The target is a DUF4254 domain-containing protein from Bacteroidota, and the sequence used here may be just one domain of it. Its binding site is built from several helices and neighbouring loops, with a mix of hydrophobic and charged side chains.

Target sequence: MKSKKEHYKQSLLDLANNENLVPGIYNFCDRWCERCTLTQKCLTYLHEQEMKEDQDQQNPDAENKNFWEQIRLAWEVTMELIEEDAGRLGIDLDSIPDVEIPEHIETPLEVKANNYGTKMHKWLEANSEFMAEKAEELVMINDEASIVRYKDALEVIEWYYFFIGAKVHRAHLDLEERQNDPDDEYNVYSDNLGSAKIAIIAIERSMDALSVFYAEWKEKEDDILNFLLELSSIKKQLLQAFPGVMDFKRPGFDD

Starting design, a 65-residue minibinder with two helices facing the site: MKKKIKISKEDLEKELKKLIQIAYYIKGIFGDVDSPGPSTKFRRAYNLLKALMNEIDEEIKEKEK

Co-folded model of the target and the binder:
């Protein structure tokens, strides 16, 4: 009978050997698997599904423990795989020096993107009663198309408002990695354009969603216009900071 | 001087593809963790993976001679 760790490891190995999966999808997506058409080509999604099928998930308070347990398992399994391959190849891992990782200093663009997330979070909380009243108005007139549009726009805004800052941060870290190791042939940690691209796409989707409410909510027109201007400014600065970003082809999504 | 690896070029190419998938998997976990301890551990793992992939790539090139 396989232990949880042995099952985790074998599942990861099987998926890593599956040539039909597209490497890197997970690093360049919006993490919104419920809306993703590429889940069957994604190692991370498929691995999580296999591990869920074997787990009893009865205790919701165990969510933090499950997260750190997954981090620990990922580390342990990865090191075992590396050690096994090194052994087969005759490579002495202890002879490989640790690379010092420079401290990251947050850029003004990262600050700006994080501030959008914080402002939007507070705005949604402060305006929850207003939004509930607007939703009730749509239900009372039984306008199903408007109800679907309202719900979708709100879900988009809620999904991305912290996601944008996180990906802007990731793009800056990836840029630093590329600058520190420009000769890296495999380029796994230095693909800064993919992270910047999904941030821009998330901004564009957030602006589309806000435009729905801008058209409908005269009471909040100025607030929404300010968010649209802020997002437009962040997008413009991303295009300047990551030249060529929209020409980058994210594996699986844009090729 | 290294011992000659007896694994075929084709099997080394499969091994390299596997390690690339694992490297991307590590990067995905890296992006989800905002903590200095786990981040350092995952960067160490990537450094080891890169060294391993470079050795495999060198052996593939040697077998092409």
């Amino acid at each position: 009978m396989k232990s949880k760790k042995e099952h985790y490891k074998q599942s990861l190995l099987d998926l890593a050997n599956n040539e039909n999966l597209v490497p890197g999808i997970y690093n360049f997506c919006d993490r919104w698997c419920e809306r993703c058409t590429l889940t069957q080509k994604c190692l991370t999604y498929l691995h999580e599904q296999e591990m869920k099928e074997d787990q009893d998930q009865q205790n919701p308070d165990a969510e933090n423990k499950n997260f750190w347990e997954q981090i620990r398992l990922a580390w342990e399994v990865t090191m075992e795989l590396i050690e096994e391959d090194a052994g087969r190849l005759g490579i002495d891992l202890d002879s490989i020096p640790d690379v010092e990782i420079p401290e990251h200093i947050e850029t003004p663009l990262e600050v700006k993107a994080n501030n959008y997330g914080t402002k939007m979070h507070k705005w949604l909380e402060a305006n929850s009663e207003f939004m509930a009243e607007k939703a009730e108005e749509l239900v009372m007139i039984n306008d199903e198309a408007s109800i679907v549009r309202y719900k979708d726009a709100l879900e988009v805004i809620e999904w991305y408002y912290f996601f944008i800052g996180a990906k802007v941060h990731r793009a800056h870290l990836d840029l630093e990695e590329r600058q520190n190791d420009p000769d890296d042939e495999y380029n796994v940690y230095s693909d800064n354009l993919g992270s910047a691209k999904i941030a821009i796409i998330a901004i564009e989707r957030s602006m589309d969603a806000l435009s729905v409410f801008y058209a409908e909510w005269k009471e909040k027109e100025d607030d929404i216009l300010n968010f649209l201007l802020e997002l437009s400014s962040i997008k413009k600065q991303l295009l300047q900071a990551f030249p060529g970003v929209m020409d980058f082809k994210r594996p699986g999504f844009d090729d | 001087m290294k011992k000659k690896i007896k694994i075929s070029k084709e099997d080394l190419e499969k091994e390299l593809k596997k390690l690339i998938q694992i490297a991307y998997y590590i990067k995905g976990i890296f992006g989800d963790v905002d903590s200095p301890g786990p981040s350092t551990k995952f960067r160490r793992a990537y450094n080891l993976l890169k060294a391993l992939m470079n050795e495999i790539d060198e052996e593939i090139k040697e077998k092409e001679k």

All the structures and binding outcomes here were computed, and none was measured in a lab. Each mutant was built on the best design so far and ranked against it, and mutations always refer to the binder.

The mutant E15R/A23F/N47Y/I56M ranked lower than the starting design. R15 gained a salt bridge with target D85 but gave up the one with R88, trading one charge repulsion for another. Y47 swapped a backbone hydrogen bond to target P97 for packing on V99 and I101, M56 reached D85, and F23 lost alanine's contact with V188. Nearby, binder K27 lost its bonds to target D174 and V188, which may have outweighed the new packing.

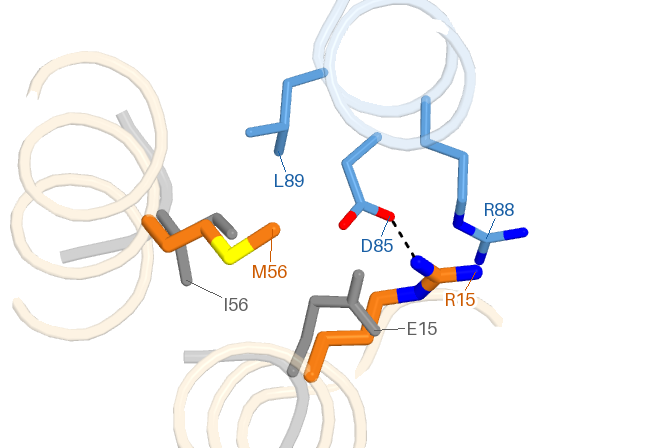
E15R and I56M beside target D85, R88 and L89, with old side chains in gray, new ones in orange and target residues in blue. Dashes in these pictures mark polar contacts in a single prediction; only those that persist from model to model count as bonds in the text.

K17F/I29K ranked higher and became the best design so far. On the binder's first helix, K17 had made no lasting contact, whereas F17 lay against target loop residues N18 and E19. K29 exchanged isoleucine's packing on target A74 for a salt bridge with E48. Binder K27 also paired with target E177, while losing touch with N27 and V188. Either mutation could have supplied the gain.

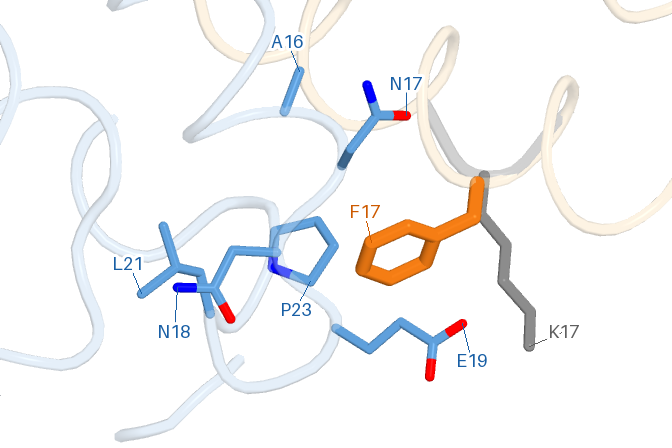
K17F near target N18, E19 and P23.

E15R/Y24F/L48Y/K50H ranked far lower, and the model could not place it confidently. Y24 had rested on target P23, G24 and N27, and L48 in a hydrophobic patch of M79, I82 and I96. E15 and K50 had formed salt bridges with target R88 and D184. Lost charge pairs or a crowded patch could explain the drop.

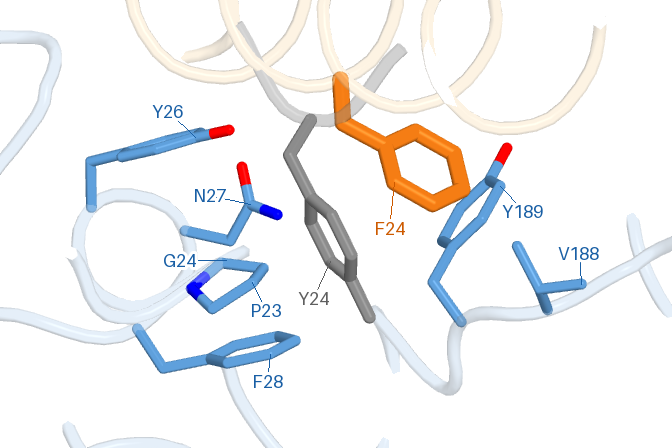
Y24F among target P23, G24, N27 and Y189.

L19I/G28A ranked lower. I19 sat more firmly on target D85 than leucine had, and A28 packed on Y26 and made a backbone hydrogen bond to R31, both of which glycine had only grazed. These added contacts do not explain the result.

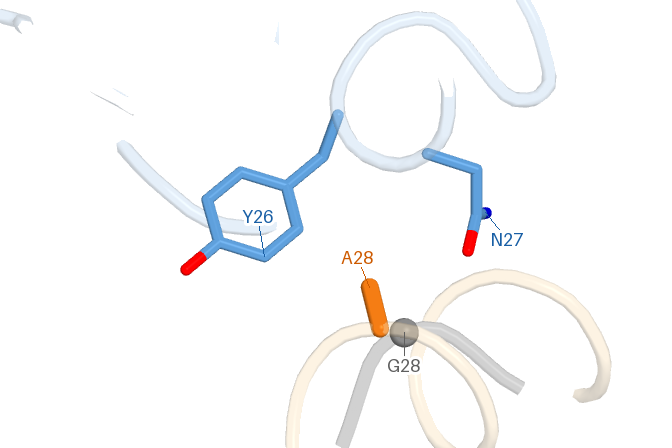
G28A next to target Y26 and N27.

I22V/G28M also ranked lower. The shorter V22 loosened its hold on target A16, while M28 reached Y26, R31 and T44. Both replacements for G28 had added contacts without a better rank, hinting that glycine suits this close approach, although neither was tested alone.

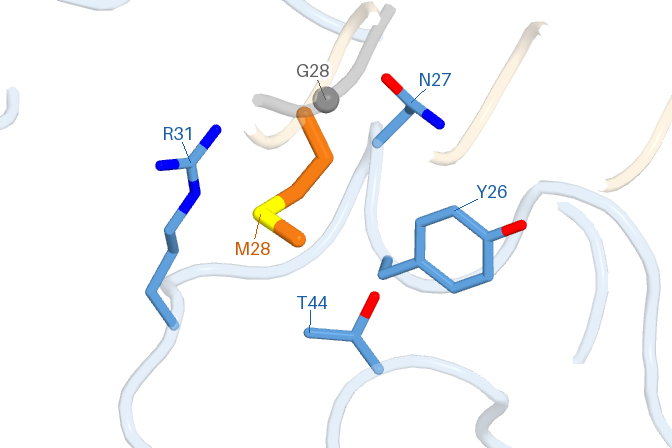
G28M with target Y26, N27, R31 and T44.

F17K/G31S ranked about level, so the best design so far stayed as it was. Restoring lysine removed the packing on target N18 and E19, while S31 hydrogen-bonded to target R31 and, through the backbone, R170. Either F17 mattered little and K29 had driven the earlier gain, or the serine made up for its loss.

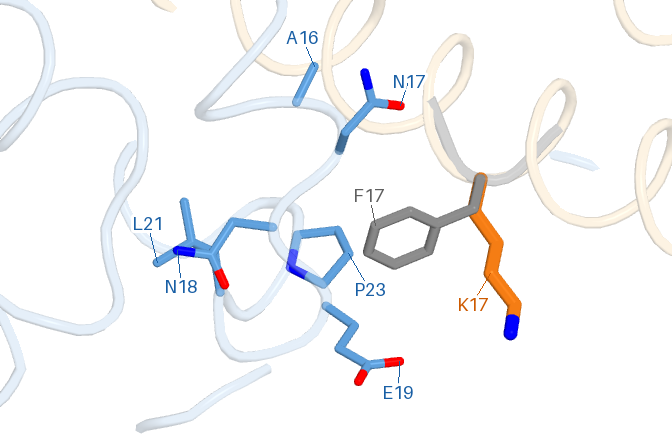
F17K near target A16, N18 and E19.

With A23I/K29S, the design ranked much lower and had no reliable binding arrangement. Serine could not keep K29's salt bridge to target E48, and isoleucine added branched bulk where A23 had just brushed Y189. The missing charge is a plausible cause, but so is crowding.

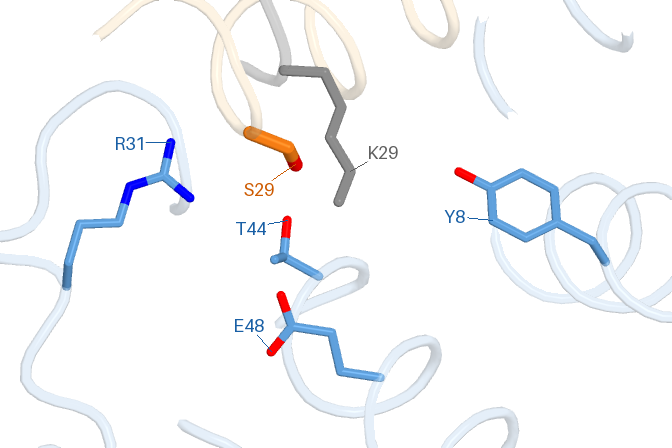
K29S near target R31, T44 and E48.

K4I/E15Y/A45Q/L49F ranked higher and took over as the best design so far. In the binder's N-terminal loop, K4 had held no steady contact, but I4 packed on target L89 and joined it in a backbone-to-backbone hydrogen bond. Y15 lay across target D85 and L89, giving up the R88 salt bridge but ending the repulsion with D85.

On the second helix, A45 had hardly reached the target. Q45 packed on W75 and M79 and hydrogen-bonded to T78 and the W75 backbone, while F49 kept leucine's contact with I82 and added T78. Fuller coverage of this largely hydrophobic stretch probably helped, though the four mutations share the credit.

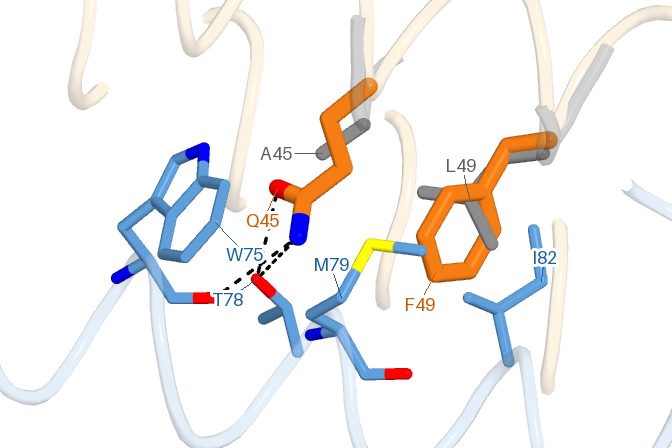
A45Q and L49F against target W75, T78, M79 and I82.

Y25F/L52F ranked far lower, and the binder shifted on the target. Y25 had hydrogen-bonded to target Y8 and H47 while packing on L12, L43 and T44. F25, lacking the hydroxyl, ended up against Y189 instead. L52 had nestled among target I82, A86, L89 and I91, but F52 found no stable partner. Either change might have dislodged the binder.

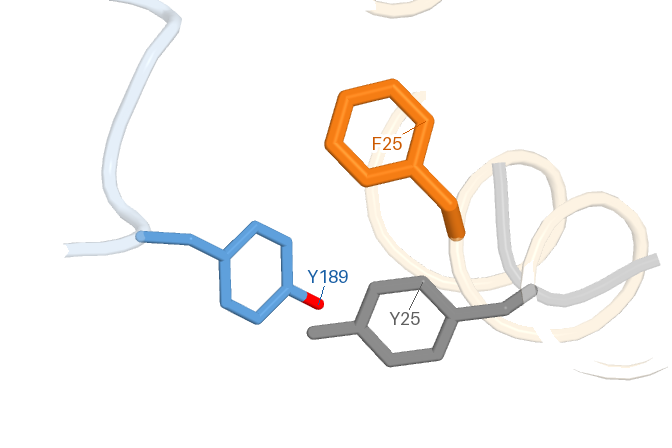
Y25F with target Y189, the old binder laid onto the new pose.

I4V/I26L/R44Y/N47I ranked much lower, its position on the target left uncertain. Tyrosine removed R44's salt bridge with target D98. The other mutations altered side chains that had packed on the target: I4 on L89, I26 on T78 and N47 on V99. The lost charge is the most obvious suspect, but it was not isolated.

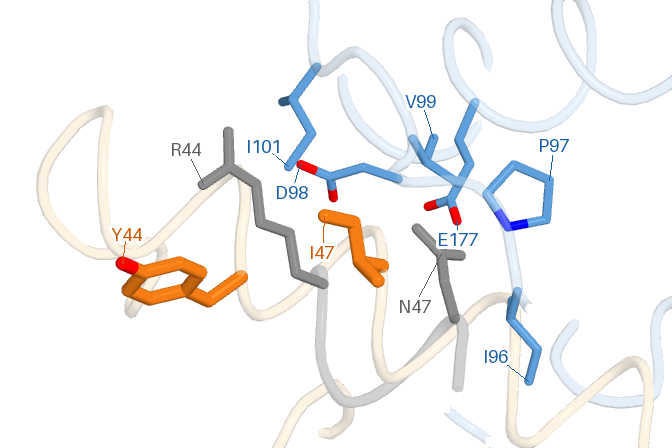
N47I and R44Y near target D98, V99 and I101, with the mutant laid onto the earlier design's pose.

Y25F/L48Y likewise ranked far lower and could not be placed with confidence. It removed the hydroxyl that bonded to target Y8 and H47, and put a large, polar-tipped ring where leucine had met M79 and I96. Each mutation had now appeared in two steep drops, casting suspicion on both.

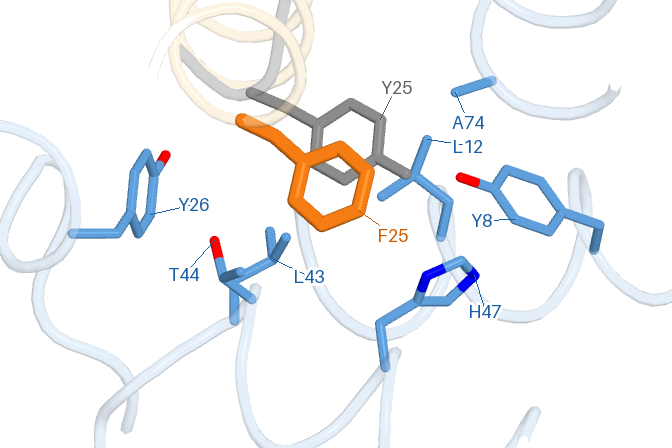
Y25F among target Y8, L12, L43, T44 and H47.

For I4E/Y24S/I26N/R43K, the rank was far lower and no dependable complex emerged. Y24 had spread across target P23, G24, N27, F28 and Y189 and hydrogen-bonded to the V188 backbone, a span serine cannot cover. Polar side chains replaced the isoleucines on target L89 and T78, and lysine shortened the residue that had met I101 and E177. The combined loss of packing was probably too great.

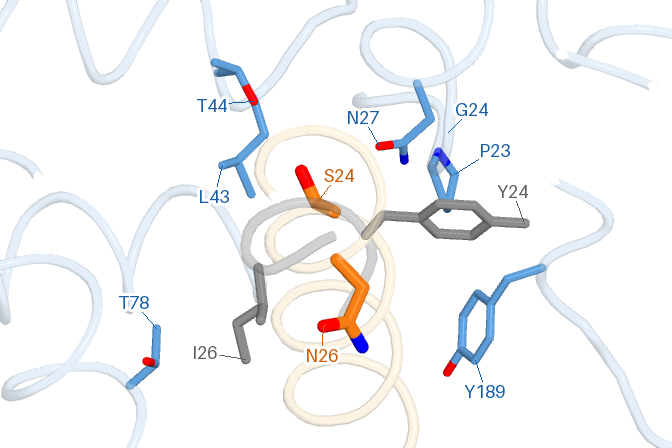
Y24S and I26N near target P23, N27, T78 and Y189, with the mutant laid onto the earlier design's pose.

G31N/L52F ranked much lower, again without a trustworthy placement. Asparagine added bulk where glycine had skimmed target R170, and phenylalanine replaced the leucine enclosed by I82, A86, L89 and I91. Since serine had seemed tolerable at binder position 31, suspicion leaned toward F52, though asparagine is larger than serine.

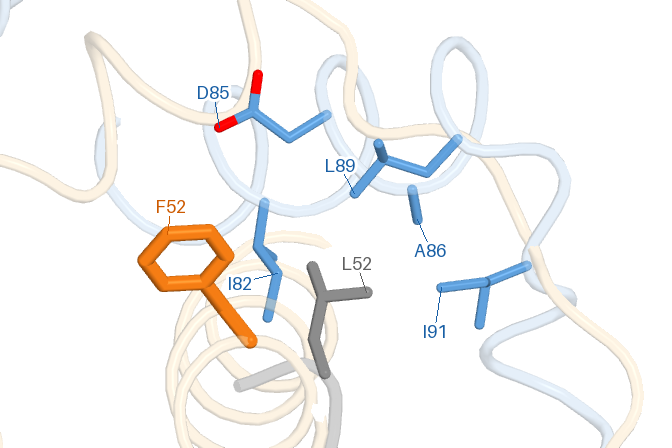
L52F among target I82, A86, L89 and I91, with the mutant laid onto the earlier design's pose.

Y24N/L52F ranked far lower too, and the model settled on no clear position for it. Asparagine lacks the broad ring that had covered target P23, F28 and Y189, so this mutant probably disturbed that contact as well as the leucine's pocket.

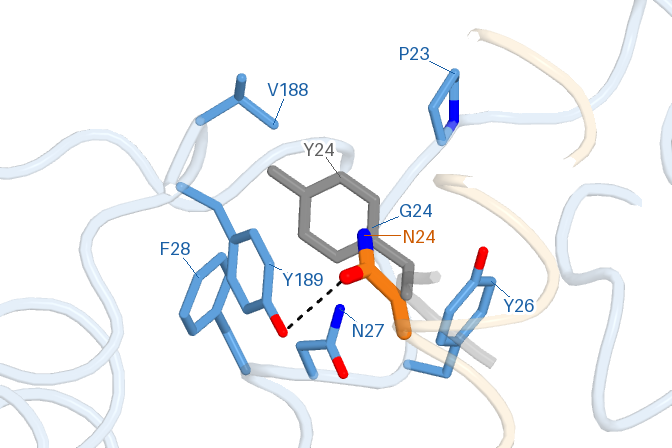
Y24N beside target P23, G24, F28 and Y189.

R43Y/L52F ranked much lower, with its docking unresolved. Arginine had both packed on target I101 and paired with E177, and tyrosine cannot supply that charge. L52F had now accompanied a large drop with four different partners, suggesting that its pocket suits leucine better than an aromatic ring.

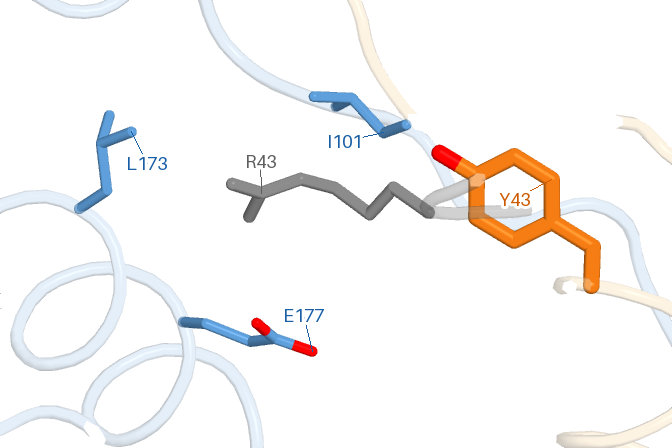
R43Y near target I101, L173 and E177, with the mutant laid onto the earlier design's pose.

K27R/F42M/R43Y/F49Y ranked far lower and yielded no convincing complex. K27 had bridged target D174 and D191 while packing on Y189, and arginine's bulkier tip may not fit there. R43Y again removed the charge facing target E177, and F49Y added a hydroxyl near T78 and I82. F42 had made only slight contact with target W75, so the interface says little about its replacement.

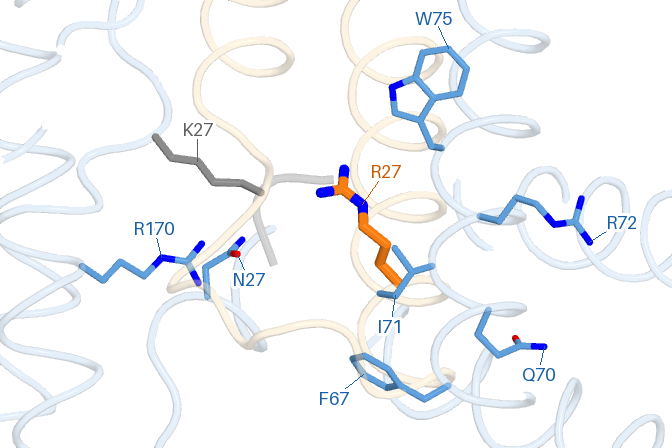
K27R with target N27, W75 and R170, the mutant laid onto the earlier design's pose.

The overall best design carried K4I/E15Y/K17F/I29K/A45Q/L49F. It ranked higher than the start, and its interface was predicted with confidence.

Final sequence: MKKIIKISKEDLEKYLFKLIQIAYYIKGKFGDVDSPGPSTKFRRQYNLFKALMNEIDEEIKEKEK

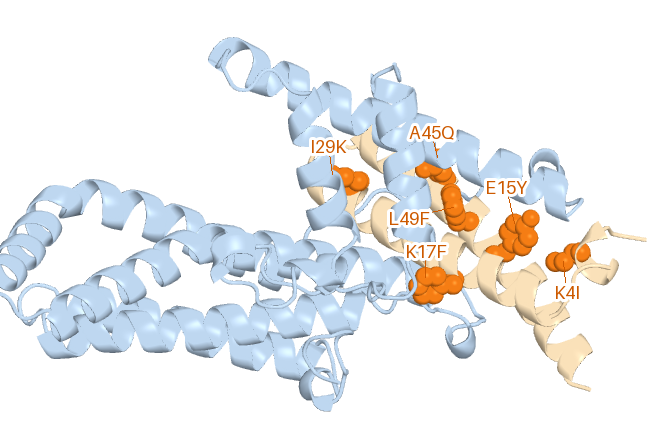
The final complex, with the target in pale blue, the binder in pale orange and side chains that differ from the start as orange spheres.

Every mutant changed several residues, so single-position preferences remain inferences. The predictions favor a binder that covers the target's surface from W75 to I96 with well-fitted, mostly hydrophobic side chains. That means I4 and Y15 on target L89, F49 on T78 and I82, and leucines at binder positions 48 and 52, with Q45 adding hydrogen bonds. On the first helix they favor two tyrosines, Y24 spread over the target's P23 loop and Y189, and Y25 with its hydroxyl reaching Y8 and H47.

They also favor positive charges facing the target's acids: binder K27 at D174 and D191, K29 at E48, R43 at E177 and R44 at D98. The changes to avoid, on these predictions, are aromatic rings at binder positions 48 and 52, replacing either tyrosine, removing those charges, and adding bulk at positions 23 and 28, where small residues did better.